# Shaping a minibinder against a tail fiber protein

The target is a tail fiber protein, or possibly one domain of it.

Target sequence: MSKSNTYENDLMLFTFNATAISGIGGNLFISLHSADVGEDGNQTTSEISYTGYSRVSIPRDNTGWTVVGNNAVNAAQILFGNCTGGTATATHWAIGTSSTGAGKVLYKGALNSSLAISLNIQPIIGANALSISED

Starting minibinder, 68 residues: QKKKEYPMMIRLNLSEKDSKRKIRRVVRKVIRDHKKAFKKYKKDPEKLFREVLRDIKKNKGEIHFFGV

Predicted complex (target, then binder):
């Protein structure tokens, strides 16, 4: 996994210029993508689409995420919408700031393998399965 | 930093209201689309179909599979 260039710049400005990081509200939004979002992409970059798809909102607090040391994991399952039409193939995930639209990508990474989504398929990321580490 | 291979799962969102023909279609498409994860069903897709029917009867309506 990696950070976007935008978020890396935010962290540098925060750390060395005391510039507050803007644009991150009370929830984080998990999205699925058909390709790597890229260092300069946003949450719409290669975002999948199927009937029933939406980003999943997770509270930006200790009910949504378990943080120990330099690692965070999703505290509960992440349940994407059931597919009621269309198809998609997801290969990557992103964590960003907006429920819809561009937003700001904070973290991104590859899925273990590609996931084909079609009628009656609901994608799920298990509890504790989405892990983000800083080193 | 740990390697970030994330387990994805799928749920087959099917219920008693779905016809057996539809359930079979979904089952066969899942096996075809996820050959590695559903390897044990490759030569016996009816086994997965029967498991799905059994789980629908338990009022779950959903089947979880790992390894996609």

The site centres on target strand residues L115, A116 and I121 through I125, flanked by loop residues such as N82, N112 and N120. All structures and outcomes here are computed predictions, plausible but untested by experiment. Each step makes one change to the template, the best design so far.

## The binder's strand and helix

What happens when L becomes Q at position 12, in the binder's strand?

Result: The modelled interface deteriorates sharply. L12 only grazes target N120 and I121, and the Q12 design cannot be placed reliably. Leucine may support the binder's own fold, but the contacts leave this open.

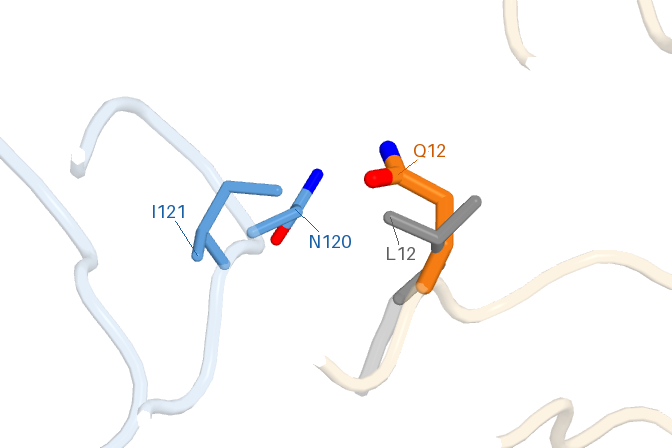
L (gray) to Q (orange) at position 12, with target N120 and I121 in blue. Each close-up shows one of several predicted models, with close polar atoms joined by dashes; the discussion ignores those that don't recur across predictions.

How does M to E at strand position 9 fare?

Result: Predicted binding is about level, and M9 stays. Both residues rest against target I124 and form a backbone hydrogen bond with it, a link that needs no particular side chain.

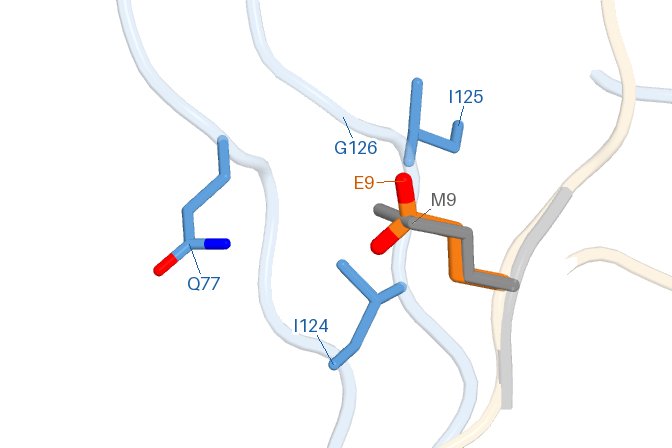
M to E at position 9, with target Q77 and I124.

What follows from I to H at strand position 10?

Result: The change is predicted to diminish binding greatly. I10 lies against target L115 and I121, whereas histidine yields no dependable arrangement. A polar ring probably suits this hydrophobic patch poorly.

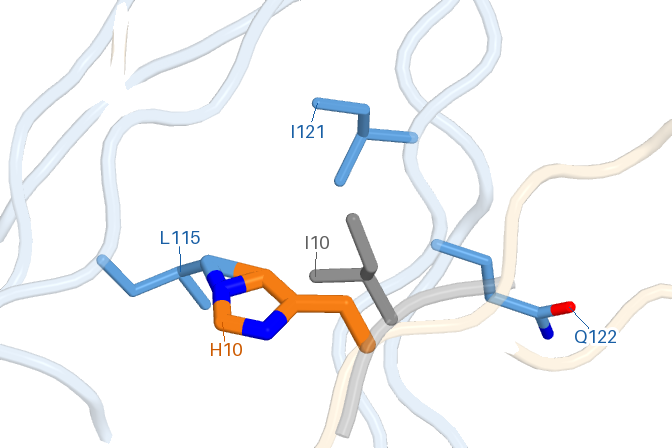
I to H at position 10, with target L115, I121 and Q122.

In the binder's helix, what does V to T at position 26 do?

Result: The modelled interface deteriorates. V26 touches target N120, while threonine makes no lasting target contact. Their shapes are similar, so trading a methyl for a hydroxyl is the likely cause.

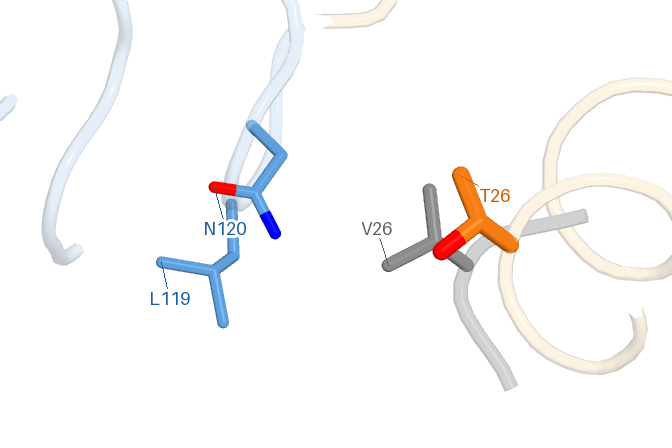
V to T at position 26, with target L119 and N120.

Back on the strand, what about I to S at position 10?

Result: Serine is predicted to diminish binding. No reliable placement emerges, and its small polar side chain probably cannot replace isoleucine against target L115 and I121.

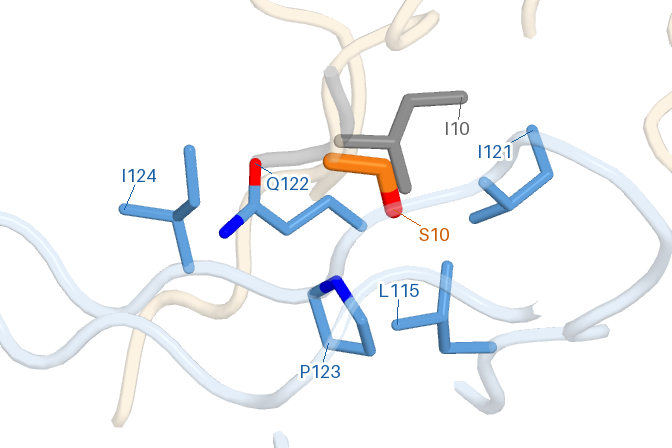
I to S at position 10, with target L115 and I121.

## The loops and the helix end

What comes of P to V at position 7, just before the binder's strand?

Result: The modelled interface holds roughly steady, so P7 remains. Contact shifts from target A129 to L111, while binder Y6 loses target A129 and binder H34 loses target L115.

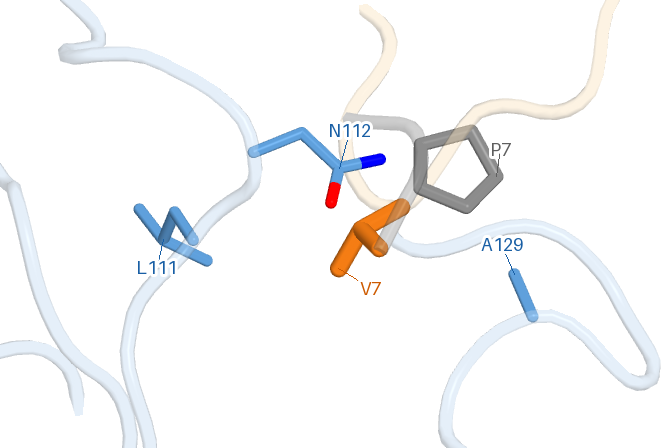
P to V at position 7, with target L111, N112 and A129.

How does the design respond to D to E at helix position 33?

Result: Predicted binding diminishes. Both acids touch target A116, but binder K29 switches from packing to hydrogen bonding with target S118, and binder V68 loses target L115. The longer side chain may disturb the surrounding fit.

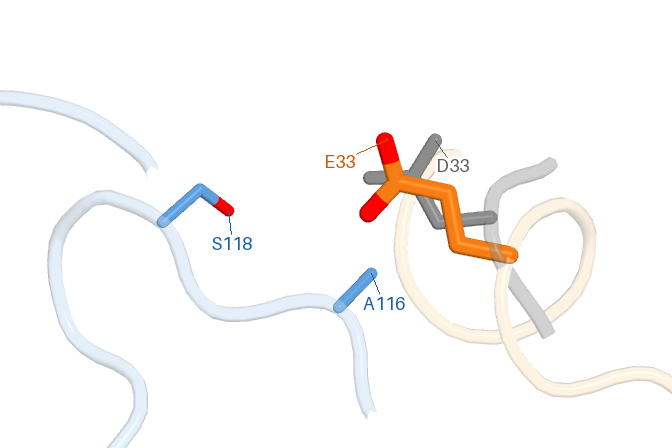
D to E at position 33, with target A116 and S118.

What is the effect of H to V at loop position 34?

Result: The modelled interface deteriorates. H34 sits against target L115 and A116 and hydrogen bonds to the A116 backbone. Valine keeps only L115, and its side chain cannot form that bond. A new hydrogen bond from binder N13 to target N82 apparently does not compensate.

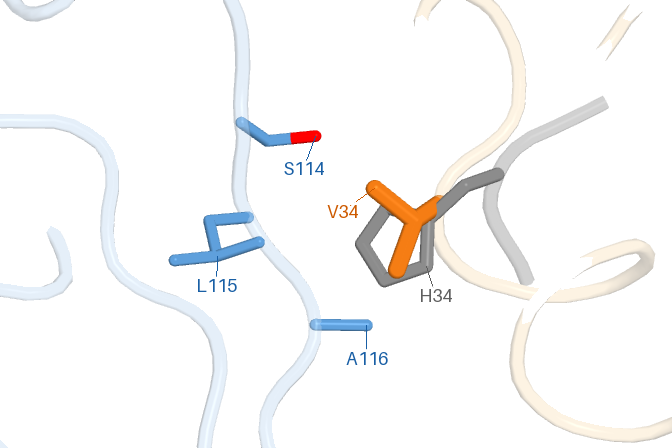
H to V at position 34, with target L115 and A116.

At the binder's C-terminus, what does V to F at position 68 bring?

Result: Predicted binding hardly moves, and V68 stays. Phenylalanine preserves the contact with target L115 but loses the backbone hydrogen bond to target S113, at little apparent cost.

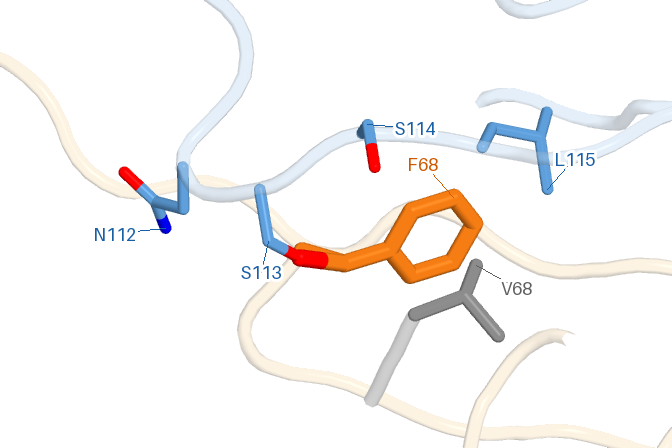
V to F at position 68, with target S113 and L115.

What happens with E to S at loop position 62?

Result: The modelled interface improves, and S62 enters the template. Neither residue contacts the target consistently, and binder Y6 loses target A129, so the contacts do not explain the gain.

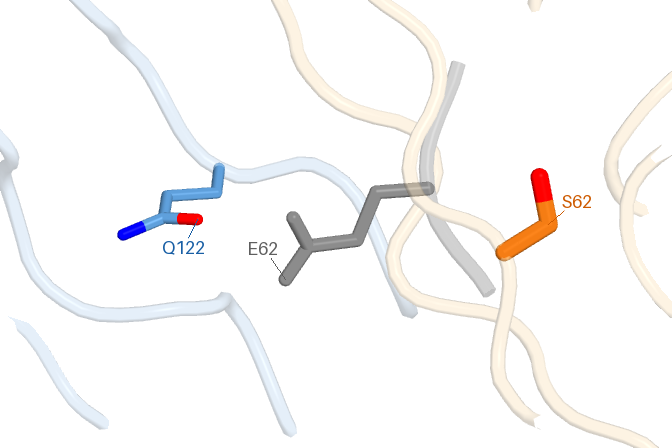
E to S at position 62, with target Q122.

How does H to F at position 34 turn out?

Result: It is predicted to diminish binding. In this template, histidine touches target A116 and bonds to its backbone. Phenylalanine touches target L115 and A116 without that bond, while binder V26 and V30 lose target N120 and I121, respectively. Valine also lacks the bond, which suggests that it matters.

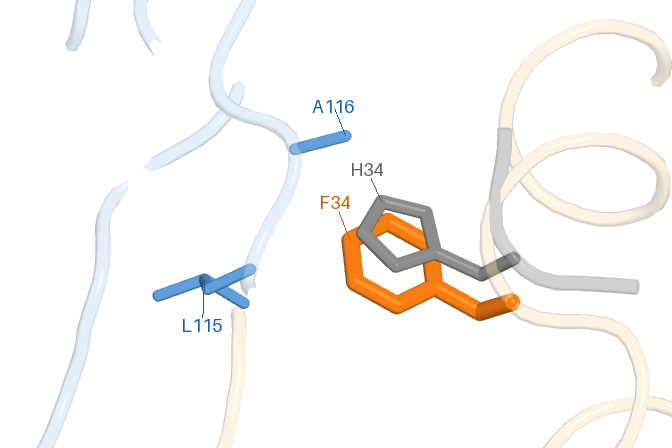
H to F at position 34, with target L115 and A116.

## The strand and the terminal loops

What does I to V at position 10 do?

Result: Valine is predicted to boost binding and is carried forward. Isoleucine in this template touches only target I121, as does valine, and binder N13 gains a hydrogen bond to target N82. A slightly smaller, still hydrophobic side chain may let the strand settle better.

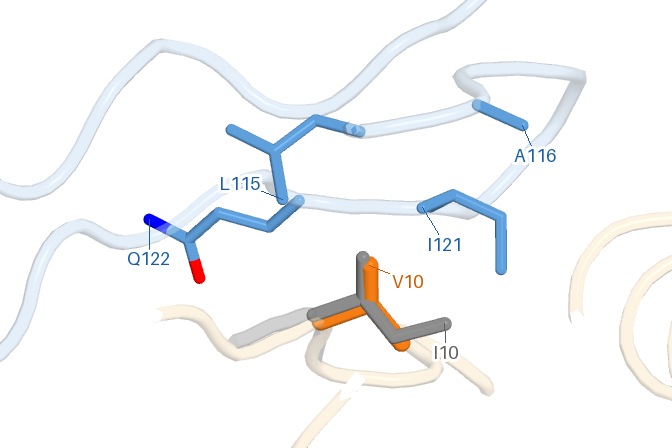
I to V at position 10, with target L115 and I121.

What follows from F to Y at loop position 66?

Result: The modelled interface improves, so the template now holds V10, S62 and Y66. Neither ring has a persistent target contact, leaving the benefit of the hydroxyl unexplained.

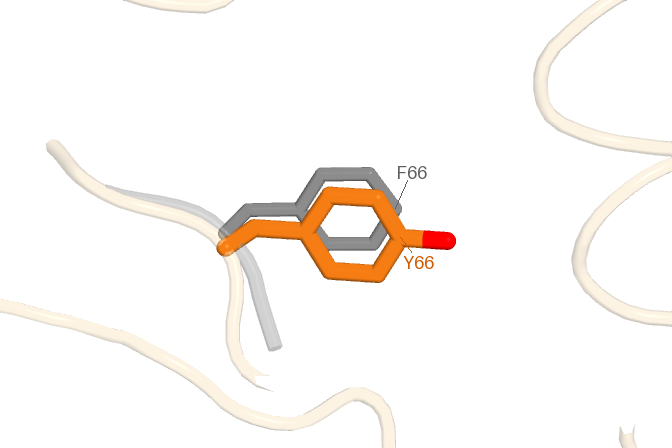
F to Y at position 66, with no target residue near enough to draw.

How does M to L at strand position 8 fare?

Result: Predicted binding is essentially unchanged, and M8 stays. Leucine retains methionine's contacts with target L111, L115 and I125 but drops N112 and S113, suggesting that the hydrophobic partners matter most.

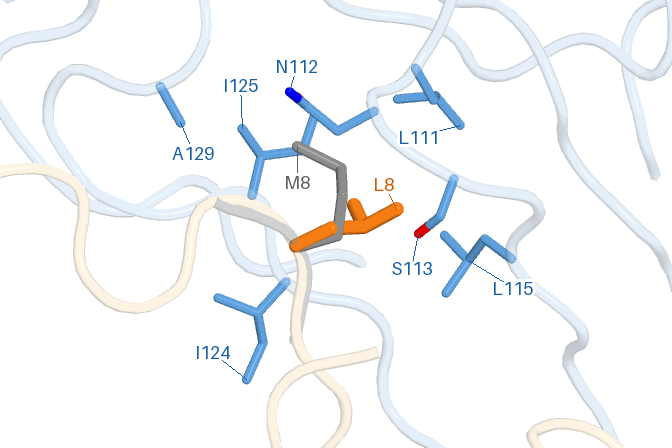
M to L at position 8, with target L111, L115 and I125.

What about F to S at loop position 65?

Result: The modelled interface fares about the same, and F65 remains. The ring lies against target Q77 and I124, whereas serine only brushes I124. Binder R11 trades a hydrogen bond to target Q122 for contact with I124, and binder K22 gains a hydrogen bond to target N120, perhaps offsetting the loss.

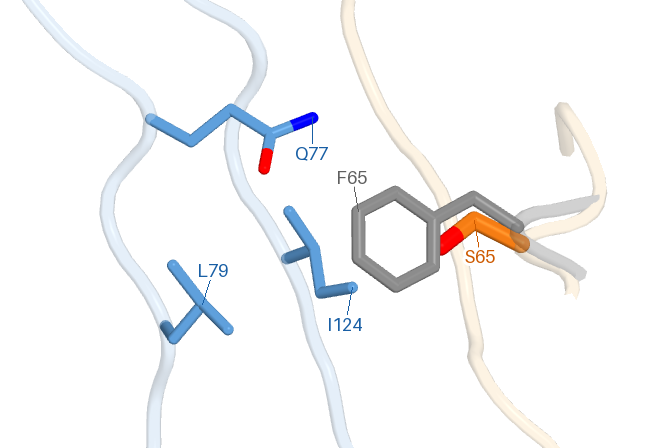
F to S at position 65, with target Q77, L79 and I124.

What comes of R to K at strand position 11?

Result: The change is predicted to diminish binding severely. Lysine keeps the backbone pairing with target Q122 but replaces arginine's additional hydrogen bond with simple contact. Binder P7 and M8 lose target N112, and P7 loses its backbone bond to target G126, although binder V10 gains target L115. Positive charge alone seems insufficient without arginine's reach and bonding geometry.

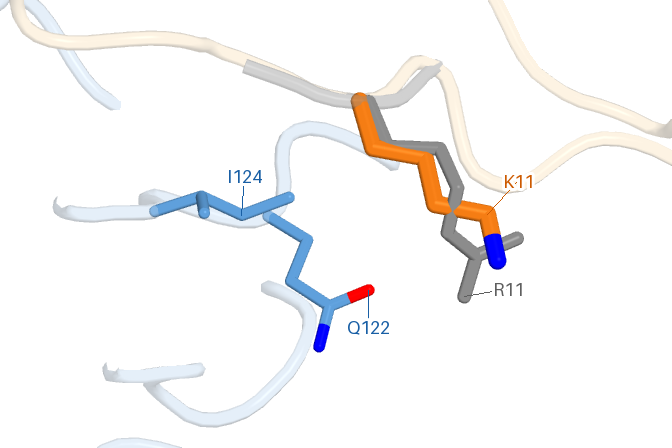
R to K at position 11, with target Q122 and I124.

What is the effect of P to L at position 7?

Result: The modelled interface deteriorates. In this template, proline touches target N112 and forms a backbone bond with target G126. Leucine instead meets target L111, I125, A129 and L130. Binder M8 shifts its contacts, and binder L12 loses target I121, so the added packing may pull the strand out of position.

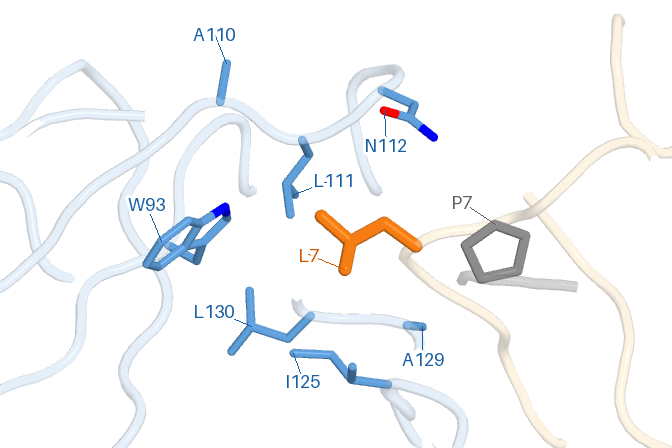
P to L at position 7, with target L111, N112, I125, A129 and L130.

How does the design respond to V to Y at position 10?

Result: The modelled interface deteriorates steeply. Tyrosine adds target L115 to valine's contact with I121, but binder P7 loses its bond to target G126, and binder M8 trades target N112 and S113 for P123 and I124. The bulky ring probably displaces the strand.

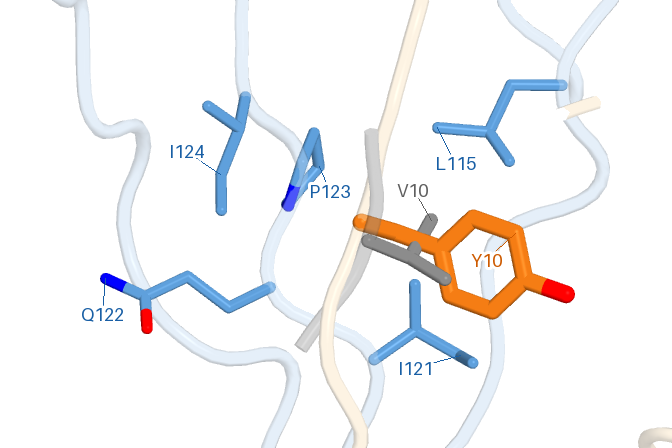
V to Y at position 10, with target L115, I121, P123 and I124.

## The whole interface

The best design combines I to V at position 10, E to S at position 62 and F to Y at position 66. Its interface is modelled with confidence, and it is predicted to bind far better than the start.

Final sequence: QKKKEYPMMVRLNLSEKDSKRKIRRVVRKVIRDHKKAFKKYKKDPEKLFREVLRDIKKNKGSIHFYGV

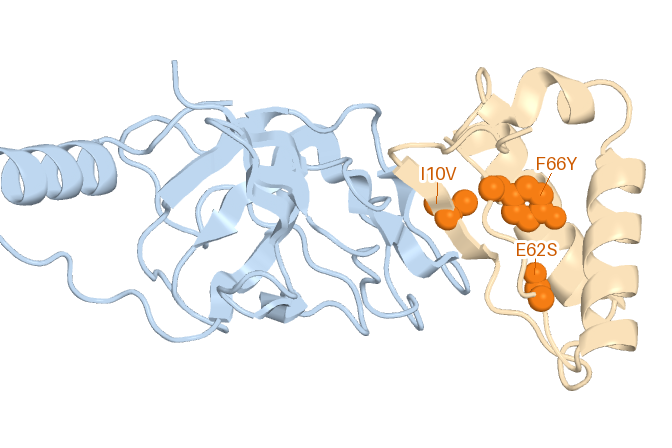
The final complex, with the target pale blue, the binder pale orange and the changed side chains as orange spheres.

The predictions favor a binder strand and adjoining loops whose backbone at positions 7, 9, 11 and 13 pairs with target G126, I124, Q122 and N120, respectively. On the binder, they favor methionine or leucine at 8 against the hydrophobic patch, compact valine at 10, arginine at 11 to bond with target Q122, and leucine at 12. Binder V26, D33 and the hydrogen-bonding H34 support this core, while S62 and Y66 help for unclear reasons. Binder positions 9, 65 and 68 tolerate the replacements tried.

The predictions argue against polar or bulky residues at binder position 10, lysine at 11, glutamine at 12, leucine at 7, threonine at 26, glutamate at 33, and side chains at 34 that cannot hydrogen bond to the target backbone.